Q: The target is a nucleotidyltransferase domain-containing protein from Lachnospiraceae: MKKGKTLDMMKLAKIKGEISMEEKDRRELDEIVQAITSVVEIEEIYLFGSFAYGTPTKDSDFDLYVVLVDGIERPLRAIQKMNMAIARMDIRSVDILADESERFHAKCTAMTLERTIYERGIKLYERNIQLSQSMA

The starting minibinder is: SEEEEEEDKELEDEILELFSEVYDAFDKGQKRKFRRVMRRLQRAIKRIMKSTGVKESFKRNLRKQLRRARALMKLQ

A model of the two together, with the target as the first chain:
């Protein structure tokens, strides 16, 4: 039995997004991730939209979904902070959505934008729980 | 000119501070302060859009953030 066929397809969807990205776009995304993680407490960041599962052009925006640590600050405040952190950067236009982790995962159980992002988006950042476990 | 560049930078800084004040007032439920600061923000953005020395990427970001902040007015 080829037990990885269905699982491999899900893994390939996430890997394909990462592989198809131009080096310039990847460097800009790295800079954006560093900037926004410096101003808010984040669990995960997903790239979605045309860069993740569409056909991006030179004028396409980066679409980011930021999964926030629960209980730190309201998502609207976090979004404002993140947008200000990147406001002066000379980069491709960025659209930022955000919600707390509990609400994000709850939305993933239904037919929502969040579920599509979870299933087909490219994860750009994850708070390193595995590093903490390996160092303990 | 150097004077225009410094005036633009001061206006940019003011706008970033006003965004912070708008969201802070909204979070605290300060409806009158929110509306007062929002009007100041809108006027400041109108002024900076007329400047030729400010990066277009910054103006584009400001337009987007103003639309998001304006949406909060409907929740008041």
């Amino acid at each position: 039995m080829k037990k990885g066929k269905t699982l491999d397809m899900m893994k390939l969807a996430k890997i394909k997004g990462e592989i198809s990205m131009e080096e310039k776009d990847r460097r800009e995304l790295d800079e954006i991730v560093q900037a926004i993680t410096s101003v808010v407490e984040i669990e995960e960041i997903y790239l979605f939209g045309s860069f993740a599962y569409g056909t991006p052009t030179k004028d396409s925006d980066f679409d980011l979904y930021v999964v926030l640590v629960d209980g730190i600050e309201r998502p609207l405040r976090a979004i404002q902070k993140m947008n200000m952190a990147i406001a002066r950067m000379d980069i491709r236009s960025v659209d930022i959505l955000a919600d707390e982790s509990e609400r994000f995962h709850a939305k993933c159980t239904a037919m929502t934008l969040e579920r599509t992002i979870y299933e087909r988006g490219i994860k750009l950042y994850e708070r390193n729980i595995q590093l903490s476990q390996s160092m303990a | 000119s150097e004077e225009e560049e410094e005036e633009d930078k001061e206006l940019e800084d003011e706008i970033l501070e006003l965004f912070s004040e708008v969201y802070d007032a909204f979070d605290k439920g300060q409806k009158r302060k929110f509306r007062r600061v929002m009007r100041r923000l809108q006027r400041a953005i109108k002024r900076i859009m007329k400047s030729t020395g400010v990066k277009e990427s910054f103006k584009r970001n400001l337009r987007k953030q103003l639309r998001r902040a304006r949406a909060l007015m409907k929740l008041q």

A: Everything said here about structures and binding comes from computed predictions rather than measurements.

Q: The first mutant is D13E/L72F. Binder Asp13 forms a salt bridge with target Arg88, and binder Leu72 grazes target Leu76. What happens?

A: Predicted affinity is lower, so the starting design remains the incumbent, the best so far. The mutant cannot be placed reliably on the target. Both side chains grow, and either might fit poorly.

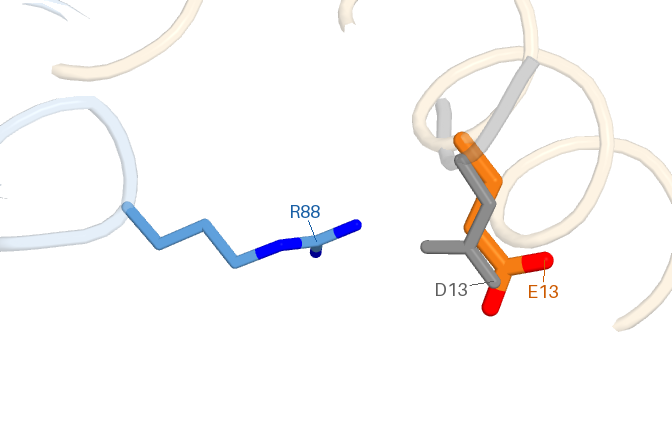
D13E beside target Arg88, with the old side chain gray, the new one orange and target residues blue. The close-ups each come from a single predicted structure, whose polar contacts are dashed; the text follows the consensus of the predictions, so the two can differ.

Q: What about E12M? Binder Glu12 also pairs with target Arg88.

A: It is predicted to weaken binding and is dropped. Its position on the target is uncertain, but methionine cannot form a salt bridge, so the missing charge is a likely cause.

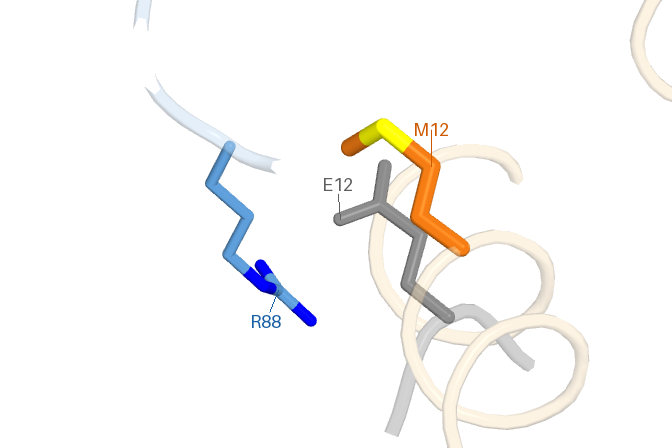
E12M near target Arg88.

Q: E12L/S57E replaces that same glutamate, along with binder Ser57, which lightly touches target Met89 and Asp90. How does it fare?

A: Predicted affinity is much lower, with no dependable binding arrangement. Leucine cannot pair with target Arg88, and the new glutamate may be repelled by target Asp90. Their shares cannot be separated.

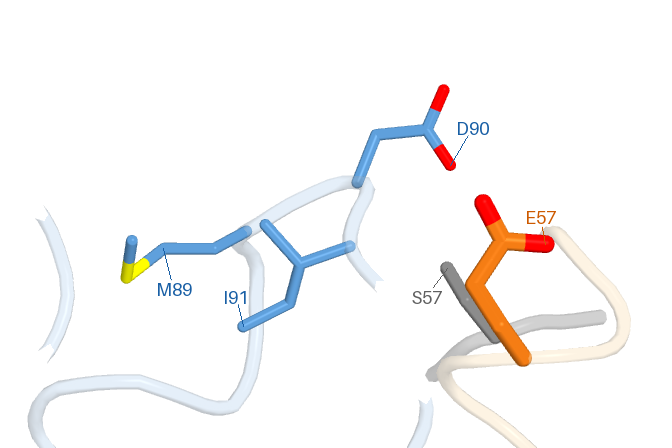
S57E, overlaid on the incumbent's pose, with target Met89, Asp90 and Ile91.

Q: And Q42K? Binder Gln42, in the second helix, has no consistent contact with the target.

A: It is predicted to be harmless but no help, so the incumbent stays. Lysine makes no lasting contact either, which probably explains the indifference.

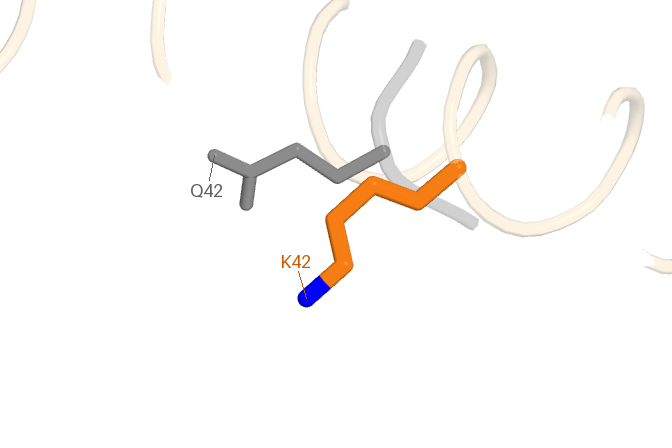
Q42K, with no target residue near enough to draw.

Q: Binder Asp27, in the first helix, forms salt bridges with target Arg74 and Arg77. What does D27N do?

A: It is computed to be unfavorable and is set aside. No trustworthy pose emerges. Asparagine is about the same size but neutral, suggesting that these arginines want a negative charge.

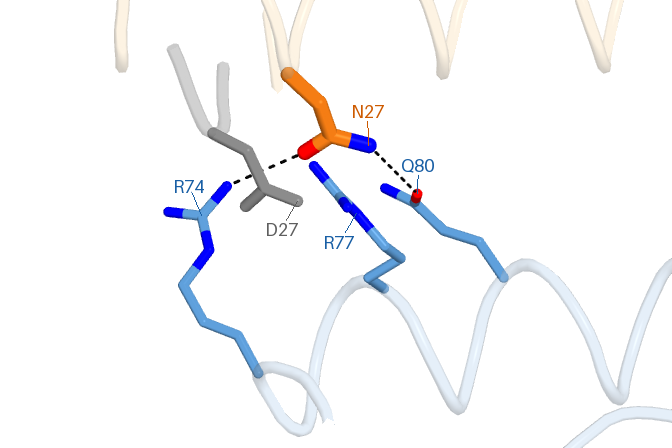
D27N with target Arg74, Arg77 and Gln80.

Q: In F19I/K55L, binder Phe19 rests against target Met84, and binder Lys55, in a loop, brushes target Arg88. What is the result?

A: Predicted affinity is higher, and this becomes the incumbent. Ile19 only skims target Gln80, Leu55 packs against target Asp90, and binder Ser57 gains a hydrogen bond to the backbone of target Met89. Removing a positive charge near target Arg88 may help the loop settle, though neither change is tested alone.

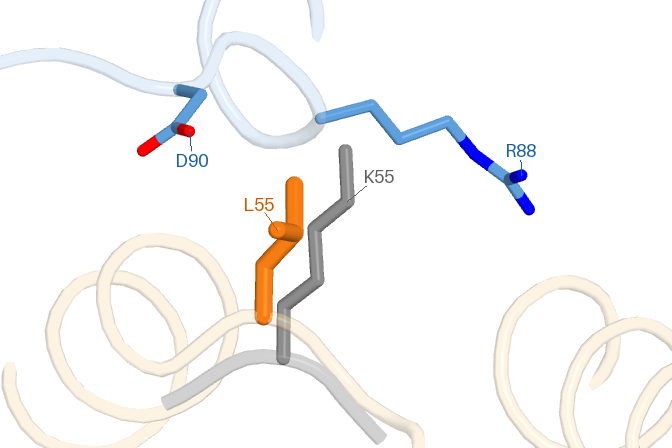
K55L with target Arg88 and Asp90.

Q: What about D27E? In the incumbent, binder Asp27 pairs with target Arg74.

A: The change is predicted to strengthen binding and is kept. Glu27 pairs with target Arg77 instead, while a backbone hydrogen bond between binder Ser20 and that arginine disappears. Glutamate keeps the charge and reaches farther, perhaps allowing better geometry.

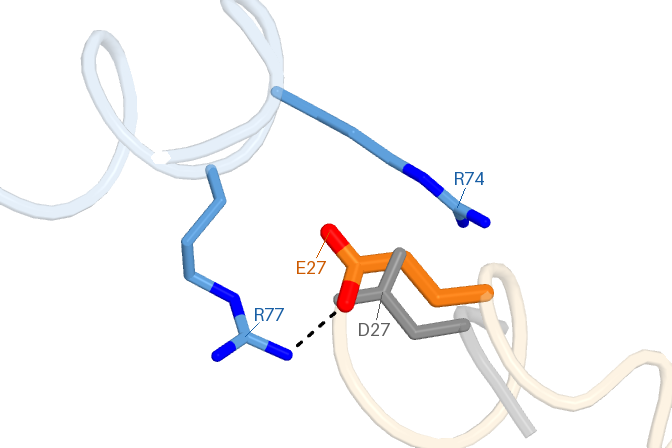
D27E with target Arg74 and Arg77.

Q: Next is L16F/I19L. Binder Leu16 lies against target Met84, and binder Ile19 lightly touches target Gln80 and Met84. How does that go?

A: The pair is predicted to be harmful and is discarded. Phe16 spreads across target Met84, Ala87 and Arg88, while Leu19 just reaches target Gln80. The contacts do not explain the loss, and broader contact need not mean better fit.

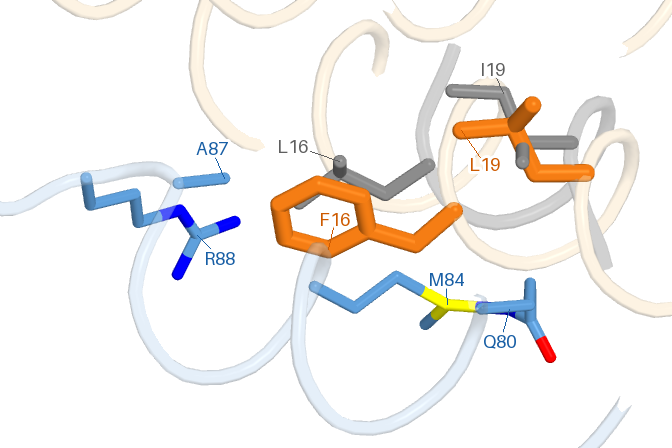
L16F/I19L with target Gln80, Met84, Ala87 and Arg88.

Q: F58I/R60N/R68Y alters the binder's third helix. Phe58 packs against target Ala87 and Arg88, Arg60 hydrogen-bonds to the backbone of target Ile91, and Arg68 grazes target Ile79, Asn83 and Ile96. What is predicted?

A: Much lower affinity, so the incumbent holds. The mutant has no well-defined placement. Losing the aromatic packing, shortening the hydrogen-bond donor or adding a bulky tyrosine could each contribute.

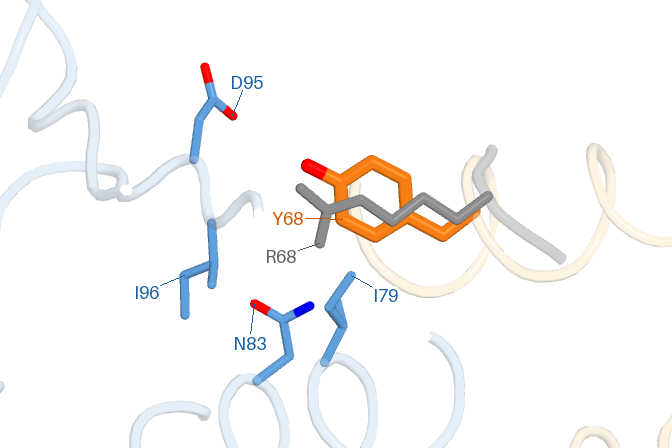
R68Y with target Ile79, Asn83, Asp95 and Ile96.

Q: And D24E/L55G? Binder Asp24 has slight contact with target Arg77, and binder Leu55 leans on target Asp90.

A: It is computed to be strongly unfavorable, with an uncertain pose. Glycine removes the packing side chain and may loosen the loop, but the longer acid at position 24 could also be responsible.

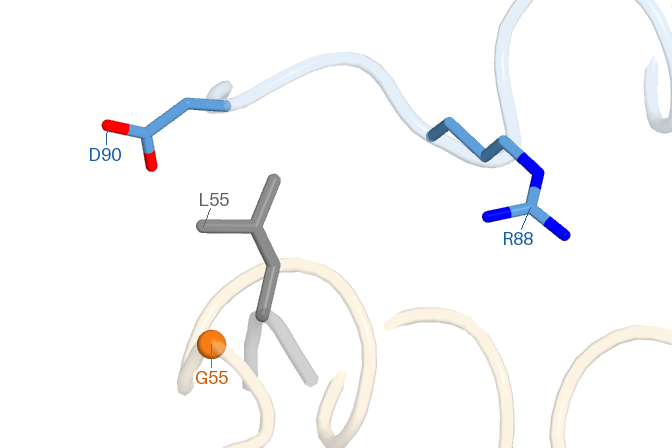
L55G with target Arg88 and Asp90.

Q: What does E27K do, given binder Glu27's salt bridge with target Arg77?

A: Predicted affinity is far lower, and glutamate stays. No reliable complex is modelled. Lysine probably turns attraction into repulsion, consistent with the milder loss from neutral asparagine.

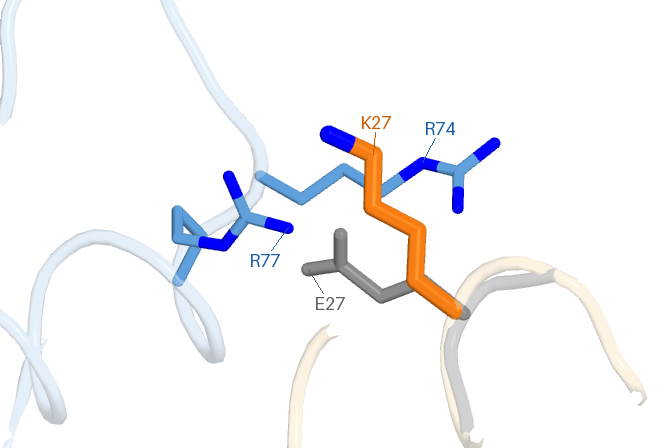
E27K, overlaid on the incumbent's pose, with target Arg74 and Arg77.

Q: In E12F/Y23E/E27Q, binder Glu12 and Glu27 pair with target Arg88 and Arg77 respectively, and binder Tyr23 packs against target Leu76 and Gln80. How does this compare?

A: It is predicted to weaken binding greatly and is not kept. Its placement is unresolved. Both acids are gone and a charge replaces a packing ring, so several causes are plausible.

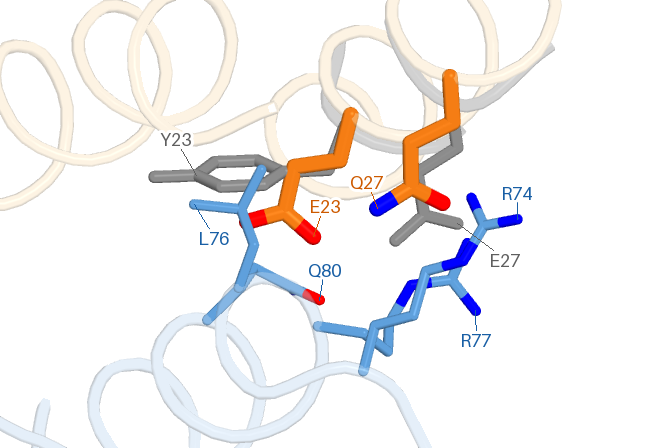
Y23E/E27Q, overlaid on the incumbent's pose, with target Arg74, Leu76, Arg77 and Gln80.

Q: What about R68L? Binder Arg68 makes glancing contact with target Ile79, Asn83 and Ile96.

A: Predicted affinity is much higher, making this the incumbent. Leu68 only brushes target Ile79 and Asn83, and binder Tyr23 and Leu72 stop packing against target Leu76, so contacts alone do not explain the gain. A compact, uncharged side chain may suit this partly hydrophobic surface on an arginine-rich helix.

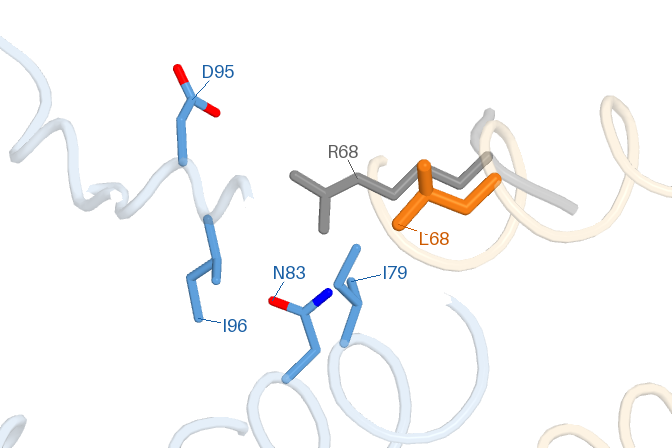
R68L with target Ile79, Asn83, Asp95 and Ile96.

Q: Now S20A/N61M. Binder Ser20 skims target Arg77, Gln80 and Met84. Binder Asn61 hydrogen-bonds to the backbone of target Asn83 and packs against target Ala87. What follows?

A: The pair is predicted to be very harmful, so both are dropped. The pose is unclear. Methionine cannot replace asparagine's hydrogen bond, a plausible cause, though the lost serine hydroxyl may matter too.

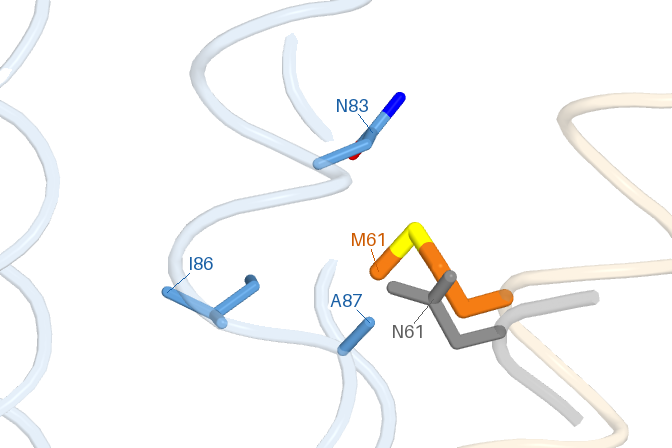
N61M with target Asn83, Ile86 and Ala87.

Q: And K9R/L55R? Binder Lys9 has no persistent target contact, while binder Leu55 sits against target Asp90.

A: Predicted affinity is lower, and the incumbent stands. Arg9 still makes no steady contact. Arg55 packs and forms a salt bridge with target Asp90 and hydrogen-bonds to the backbone of target Arg88, and binder Lys64 gains packing against target Val94. These additions do not explain the loss. Possibly a positive charge near target Arg88 is costly, as suspected for lysine.

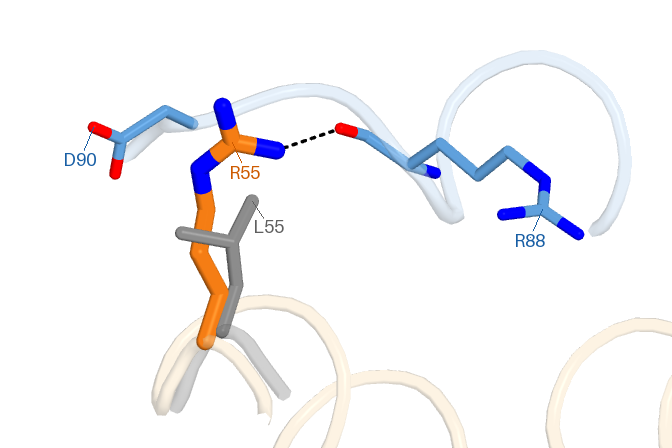
L55R with target Arg88 and Asp90.

Q: In S20N/Y23F/L72A, binder Ser20 brushes target Arg77, Gln80 and Met84, binder Tyr23 packs against target Gln80, and binder Leu72 grazes target Leu76. What is the outcome?

A: The combination is computed to be favorable and becomes the incumbent. Asn20 hydrogen-bonds to target Gln80, Phe23 packs against target Leu76, Arg77 and Gln80, and Ala72 meets target Leu76. Binder Leu68 now packs against target Leu76 and Ile79. Binder Lys64 trades a hydrogen bond to the backbone of target Val94 for packing against it, and binder Asp24 loses a salt bridge with target Arg77. Trimming positions 23 and 72 may let the helices sit closer, but no single change can take the credit.

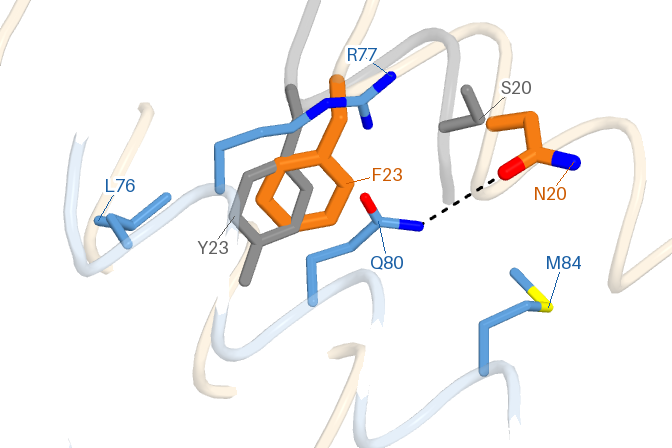
Y23F and S20N with target Leu76, Arg77, Gln80 and Met84.

Q: Which design is best overall?

A: That last mutant, carrying F19I/S20N/Y23F/D27E/K55L/R68L/L72A. Its predicted affinity is far higher than the starting design's, and its interface is modelled with confidence.

Its sequence is: SEEEEEEDKELEDEILELINEVFDAFEKGQKRKFRRVMRRLQRAIKRIMKSTGVLESFKRNLRKQLRLARAAMKLQ

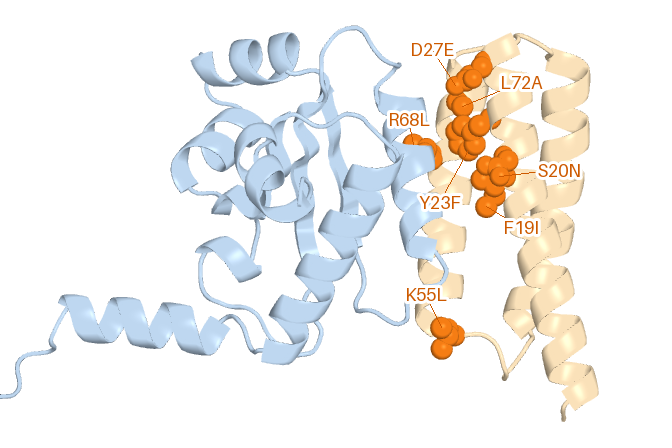
The final complex, with the target pale blue, the binder pale orange and side chains that differ from the start as orange spheres.

Q: What does this target want from a binder?

A: The predictions favor acids facing its arginines: binder Glu27 at target Arg77, and binder Glu12 and Asp13 at target Arg88. Along the target helix from Leu76 to Ala87, they favor hydrophobic packing from binder Leu16, Ile19, Phe23, Phe58, Leu68 and Ala72, with hydrogen bonds from binder Asn20 and Asn61.

Along the target's following loop and strand, the favored design packs Leu55 against target Asp90, hydrogen-bonds Ser57 and Arg60 to the target backbone, and pairs Lys64 with target Asp95.

The clearest single-change evidence supports an acid at binder position 12, glutamate at 27 and leucine over arginine at 68. The predictions argue against neutralizing those acids and especially against a positive charge at 27. More tentatively, since these changes come in combinations, they disfavor bulkier residues at 16 and 72, glycine or a positive charge at 55, and giving up the hydrogen bonds at 60 and 61.